# Fitting a minibinder to a YolD-like protein from Bacillus

The surface in question, on a YolD-like family protein from Bacillus, runs along one helix and across a neighbouring strand and loop. The helix mixes acidic and hydrophobic side chains, while the strand and loop present a tyrosine, a histidine, a leucine and several charges.

Target, possibly a single domain: MKFILPEHNEALRQLHLAKKIERLVLSPEQLEEFEYTIATAMSEDLALNFDLFDNRFVREITGKVGYVDHLRKEFKVKDDRGDTNFIRFADILNVKTP

Starting binder, 66 residues in three helices: MSREEFRRLRREVREAARERMGREPSDEIVEDVFWFPINVDNFLKYGGDPRELRRQLRRIKRRLRQ

Backbone model:
């Protein structure tokens, strides 16, 4: 069984982030897909896993979306530790089921 | 709900808002009306701060009155 050290995982995540920033121009279609995923999870009371851009780094949050504030272009996620996180749509790199 | 249903509901909200207001609604009001029931349903299931919902409802009522 291969063992990957935590620092190698973080480095790989940062390289992925750099490639995403370089390659991706956020499209209306990608934003709509993220919104659809979020709305569907809220309707079904399902948690989601988010990869987020946070000050040059990738951060991972898993939790349930509790409120979508389209005026501020953000949403509120209660993570699996019970903490409330405010996430901007512009900071989303990926959204998936855990 | 399907992706097609998601798009259709948003379009239907825009049409209903246009009819009620008598003019073309902004994207903001369309999104407010579209997301409100989703936010309410989630509050009922997940809990949270009802002040967010109260503010959203007041904003929707105000904007739909013109």
């Amino acid at each position: 069984m291969k063992f990957i050290l935590p620092e190698h995982n973080e480095a790989l995540r940062q390289l992925h982030l750099a490639k995403k920033i370089e390659r991706l121009v956020l499209s209306p279609e990608q934003l709509e897909e993220f919104e659809y995923t979020i709305a569907t999870a809220m309707s079904e009371d399902l948690a989601l896993n988010f990869d987020l851009f946070d000050n040059r780094f990738v951060r991972e949050i898993t939790g349930k979306v509790g409120y979508v504030d389209h005026l501020r272009k953000e949403f509120k996620v209660k993570d699996d530790r019970g903490d409330t996180n405010f996430i901007r749509f512009a900071d989303i790199l990926n959204v998936k089921t855990p | 709900m399907s992706r097609e249903e998601f798009r259709r509901l948003r379009r239907e909200v825009r049409e209903a808002a246009r009819e009620r207001m008598g003019r073309e609604p902004s994207d903001e009001i369309v999104e407010d009306v579209f997301w409100f029931p989703i936010n309410v349903d989630n509050f009922l299931k997940y809990g949270g701060d009802p002040r967010e919902l109260r503010r959203q409802l007041r904003r929707i009522k105000r904007r739909l009155r013109q």

Every structure and verdict on binding here came from computation, not measurement. Each mutant was compared with the template, meaning the best design up to that point. The starting binder could not be placed reliably on the target, so its residues had no contacts to assign.

## Across the binder's helices

The first mutant carried R3Y and R7F, exchanging arginines on binder helix 1 for aromatics. In a word, the prediction was worse. This mutant had no dependable placement either. Removing positive charge may have been unhelpful against so acidic a target helix.

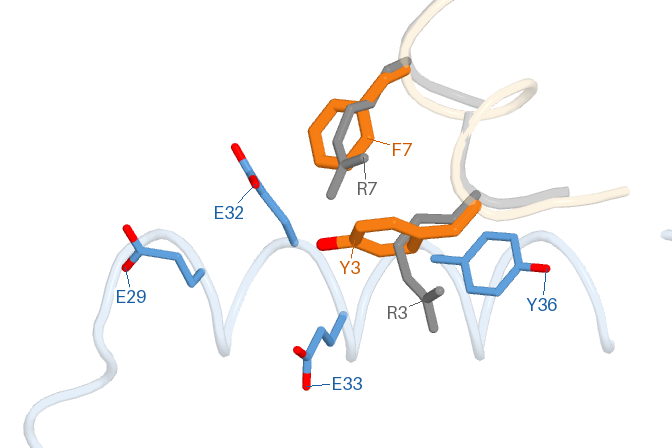
R3Y and R7F with target E29, E32, E33 and Y36, with old side chains in gray, new ones in orange and target residues in blue. These views use one predicted model apiece and draw its polar contacts as dashes; the text follows the consensus of the predictions, so the two can differ.

Next, E31D shortened an acid on binder helix 2, and N42E added another further along. The computed verdict was a probable impairment. The pose remained undefined, leaving no contacts to explain it.

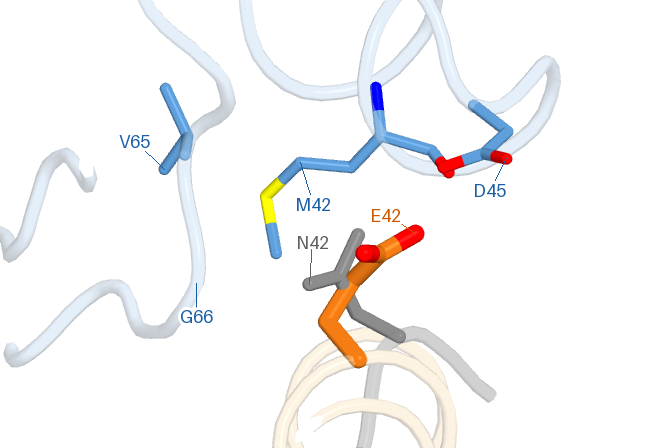
N42E with target M42, D45, V65 and G66.

D32E lengthened an acid on helix 2, while R59Y put an aromatic on helix 3. This variant was predicted to associate about as readily as the template, and was not kept. It did adopt a pose: binder E32 lay against target H70 and L71 and hydrogen-bonded to their backbone, and binder Y59 rested on L71. The new glutamate also sat near target D69, where repulsion may have offset any gain.

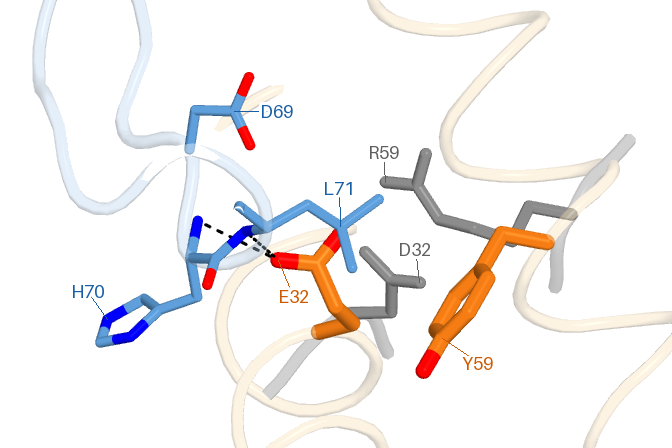
D32E and R59Y with target D69, H70 and L71.

R3N took a positive charge off helix 1, and E28K added one to helix 2. The model expected binding to fall, and again could not settle on a pose. Both mutants lacking binder R3 had now done worse, though neither tested it alone.

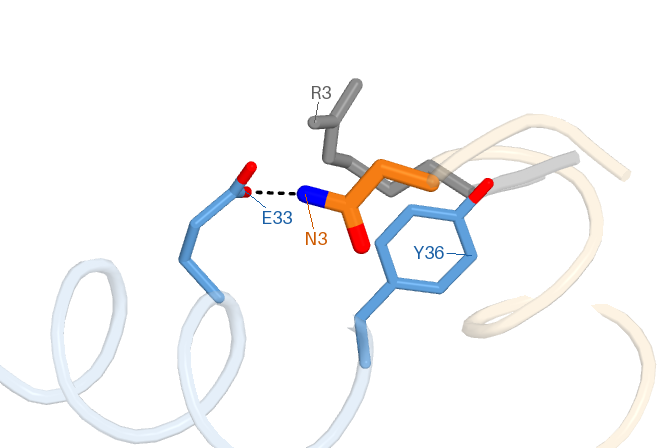
R3N with target E33 and Y36.

N39T and Y46Q, both on helix 2, replaced an amide with a branched alcohol and an aromatic with an amide. Predicted binding moved downward. With no trustworthy complex, I could not apportion the loss.

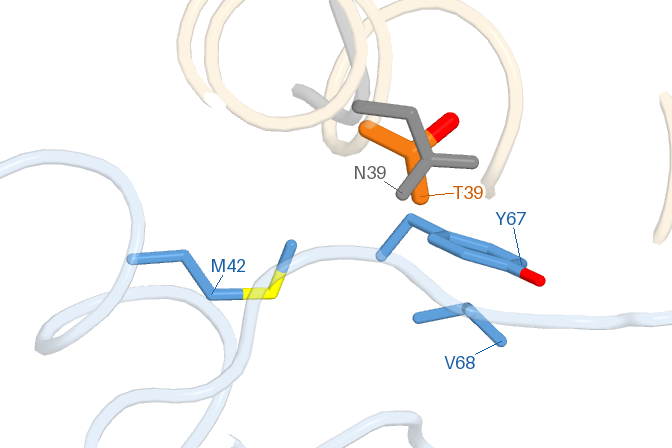
N39T with target M42, Y67 and V68.

R10N removed an arginine from helix 1, and E28D shortened an acid on helix 2. The one-word forecast was better, and this became the template. The binder now had a defined pose, in which its D28 formed a salt bridge with target K73 and its N10 made no lasting contact. The shorter acid may have helped fix the orientation, but neither mutation was tested alone.

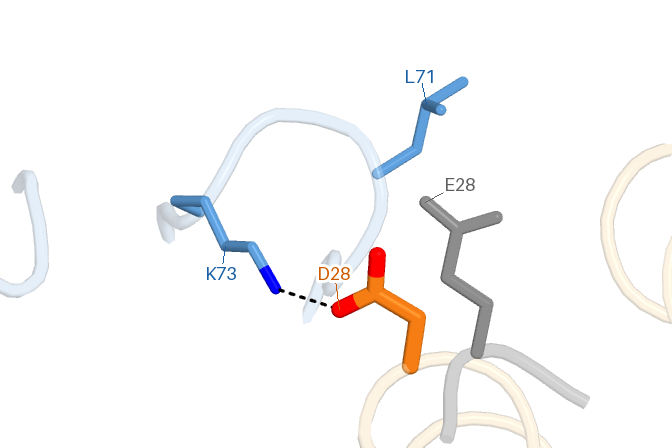
E28D with target L71 and K73.

## Along the target's helix and strand

I38L and E52M came next. Binder I38 had leaned on target M42, while binder E52 had lain against target Y67, made a backbone hydrogen bond with it and paired with target K76. The prediction was a probable impairment, and a large one. The pose was no longer reliable. Methionine cannot form a salt bridge, and leucine branches differently from isoleucine, so either could have contributed.

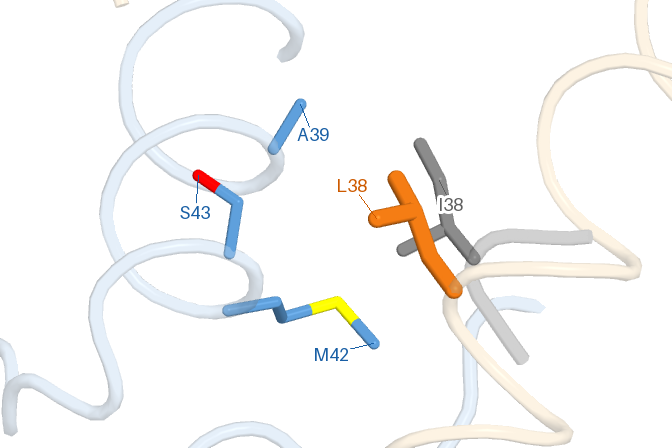
I38L with target A39, M42 and S43.

E31Q neutralised a binder acid that touched target H70 close to target E35, and E52D shortened the partner of target Y67 and K76. This variant was predicted to associate less readily than the template, and it also lost its defined placement. Neutralising position 31 should have eased repulsion, so I suspected that aspartate fell short at 52. That would fit both mutants at this position, although each carried a second mutation.

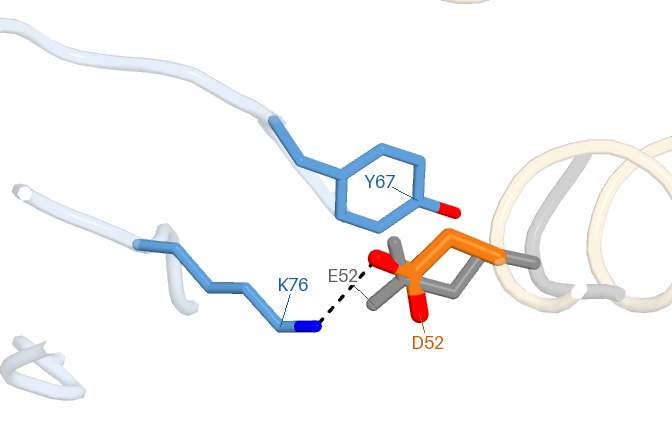
E52D with target Y67 and K76.

D41L and K45R altered the far end of helix 2, where binder D41 had no persistent contact and K45 only grazed target M42 and S43. The model expected binding to rise, and both were carried forward. Binder R45 hydrogen-bonded to the backbone of target M42 and S43 and lay against target D45, while L41 brushed M42 and S43. Binder M1 gained contact with target T40, and binder F34 and I38 with target A39, though binder N42 lost its bond to the target G66 backbone. Arginine plausibly suited the exposed carbonyls at the end of the target helix, and losing an acid near target E44 and D45 may also have helped.

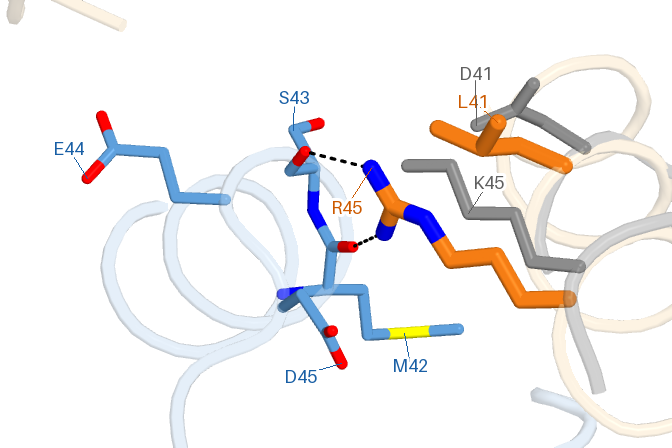
K45R and D41L with target M42, S43, E44 and D45.

E31G, on its own, removed the binder side chain that touched target H70 near the like charge of target E35. Predicted binding moved upward, giving a new template. G31 scarcely reached H70, but binder W35 now lay against that histidine, and binder R59 formed a salt bridge with target D69. Glycine usually costs a helix some stability, but here it probably relieved repulsion and made room. Glutamine would have cleared the charge without freeing the space, and aspartate would have kept the charge.

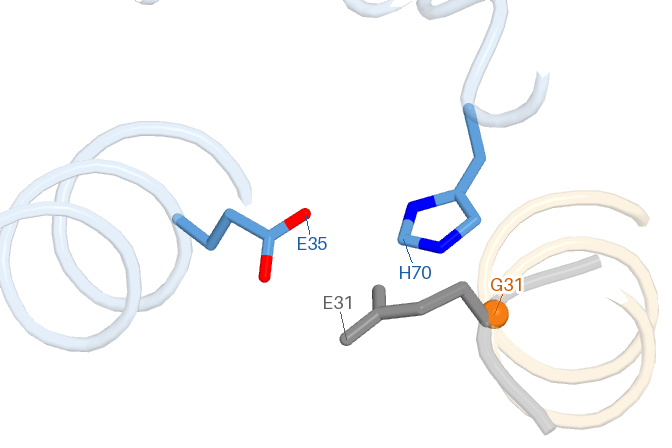
E31G with target E35 and H70.

## The middle of the interface and the helices behind it

N39H and N42V replaced asparagines facing the target strand. Binder N39 had contacted target Y67 and hydrogen-bonded to the V68 backbone; binder N42 had contacted target M42 and G66 and bonded to the V65 backbone. Put briefly, the prediction was far worse. No credible pose survived. A small amide suits exposed backbone, whereas histidine is bulkier and valine has no side-chain hydrogen bond to offer, so either mutation might have been responsible.

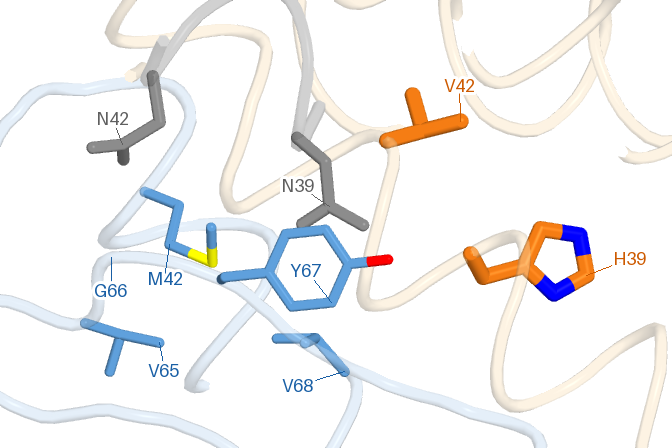
N39H and N42V, laid onto the earlier design's pose, with target M42, V65, G66, Y67 and V68.

N10R restored the original arginine, and I60V trimmed a side chain on helix 3; neither old residue had consistently touched the target. The computed result was a probable impairment, and a severe one. Binder R10 paired with target E35, while V60 made no steady contact. Binder D32 and N42 gained bonds to the backbone of target H70 and G66 respectively, and binder L53 reached target Y67. However, binder M1 lost target A39 and E44, and binder F34 lost A39. The binder seemed to have shifted away from the target helix, and the new salt bridge did not compensate.

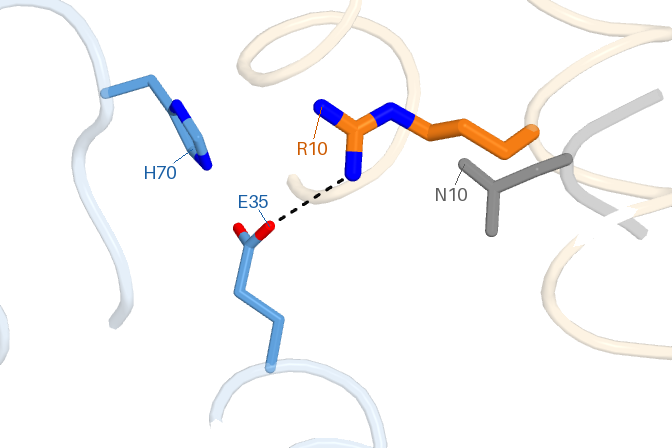
N10R with target E35 and H70.

N42F alone put a ring in place of the amide that touched target M42 and G66 and bonded to the V65 backbone. The variant was predicted to associate far less readily than the template. Binder F42 lay against all of those residues, but the hydrogen bond was gone, as was the one from binder R45 to the target S43 backbone. In this template, the extra bulk apparently did not repay the lost polar contacts.

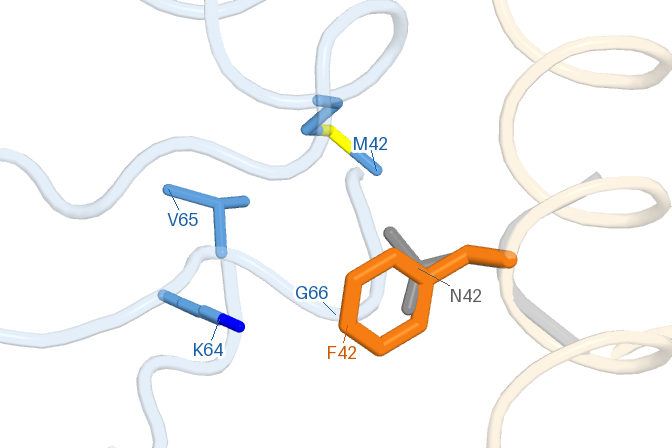
N42F with target M42, K64, V65 and G66.

I60V was then tested alone, at a position with no regular target contact. The model expected binding to fall steeply, and the pose became uncertain. Contacts did not explain this; the missing methyl group may have mattered to the binder's own packing. It also meant that the earlier loss could not be pinned on N10R.

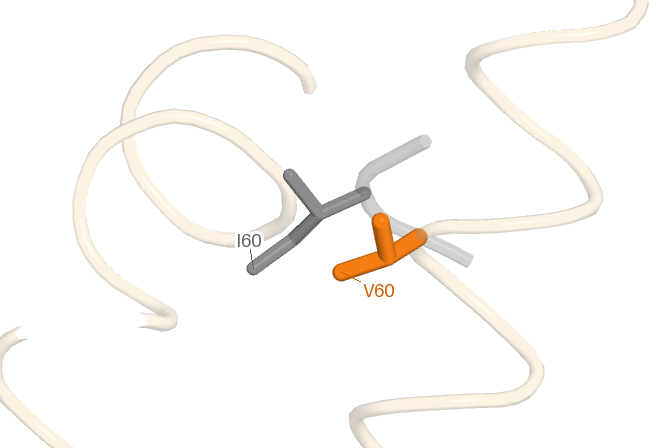
I60V, laid onto the earlier design's pose, with no target residue close enough to draw.

N42F and I60V were combined, removing the amide beside the target strand and trimming the isoleucine that stood clear of the target. Predicted binding went sharply downward. There was no reliable pose, and neither mutation rescued the other.

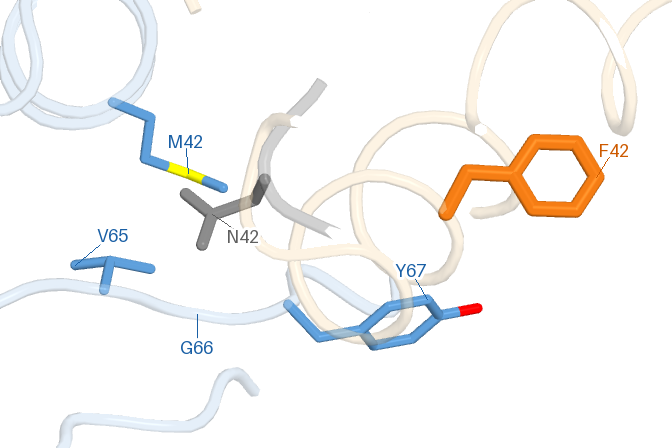
N42F, laid onto the earlier design's pose, with target M42, V65, G66 and Y67.

V13A on helix 1 and P37I on helix 2 changed residues with no sustained target contact. My one-word summary of the prediction would be better, and both entered the template. Neither new side chain engaged the target, but binder D32 gained hydrogen bonds with target H70 and contact with L71. Binder F34 lost target A39, binder N42 no longer packed against target G66, and binder R45 lost its bond to the target M42 backbone. The effect looked indirect: replacing a mid-helix proline could have regularised helix 2, with the smaller alanine perhaps allowing repacking.

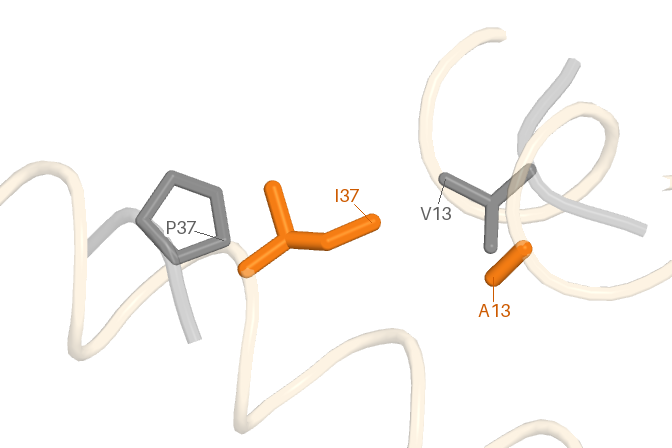
V13A and P37I, with no target residue close enough to draw.

F36L was paired with N42F. Binder F36 had no stable target contact, and N42 by now touched target M42 and bonded to the G66 backbone. The computed verdict was a probable improvement, and both were kept. L36 stayed clear of the target, binder F42 rested on target M42 and G66, and binder Q56 gained a hydrogen bond to the target V68 backbone. The phenylalanine that had fared so badly before was now accommodated, perhaps because V13A, P37I or F36L had changed how helix 2 sat. Whether the ring itself helped was not isolated.

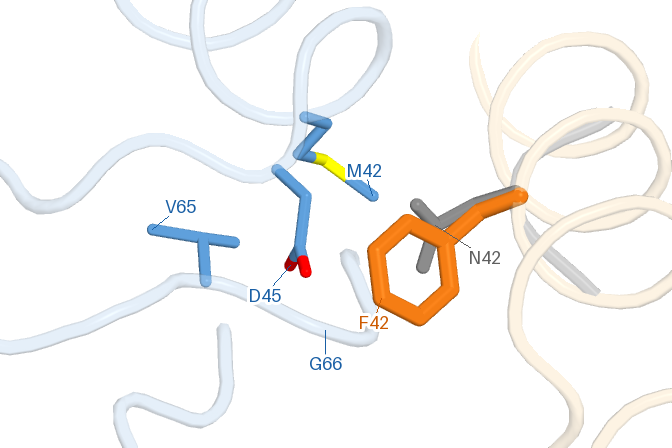
N42F with target M42, D45, V65 and G66.

## The whole interface

That mutant was the best overall, with a confidently modelled interface and far better predicted binding than the start. It carried R10N, V13A, E28D, E31G, F36L, P37I, D41L, N42F and K45R.

Final binder: MSREEFRRLNREAREAARERMGREPSDDIVGDVFWLIINVLFFLRYGGDPRELRRQLRRIKRRLRQ

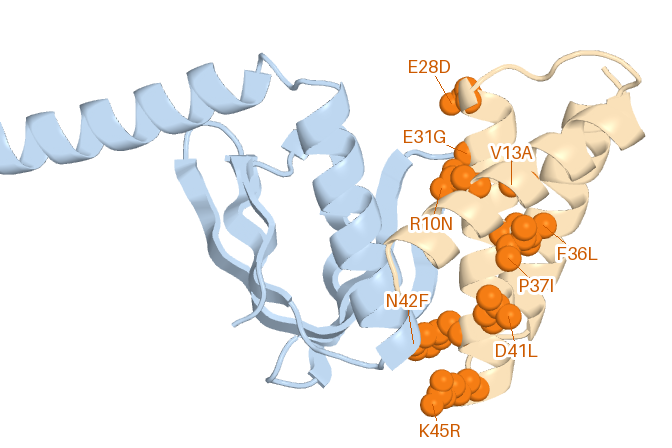
The final complex, with the target in pale blue, the binder in pale orange and side chains that differ from the start as orange spheres.

Against the target helix, the predictions favored positive charge beside hydrophobic bulk. Binder R3 and R7 paired with target E33 and E32 respectively, while binder M1 and F6 covered the area around target Y36 and A39. Binder W35 spanned from that helix to target V68 and H70, binder I38 and F42 covered target M42, and binder Y46 met target S43 and D45. Several of these roles were read from the model without being tested individually.

Along the strand and loop, the predictions favored well-placed polar groups: binder N39 and Q56 for the target V68 backbone, aspartates at 28 and 32 for target K73 and H70, and a full-length glutamate at 52 for target Y67 and K76. Binder R59 and I60 finished against target L71, although R59 also sat near the like charge of target R72.

The predictions argued against an acid at binder position 31, where glycine did best, and against trimming I60 to valine. They also cautioned against disturbing I38, N39 or E52, though those were only mutated in pairs. Phenylalanine at 42 was favored only in the company of V13A, F36L and P37I, so it should not be transplanted alone.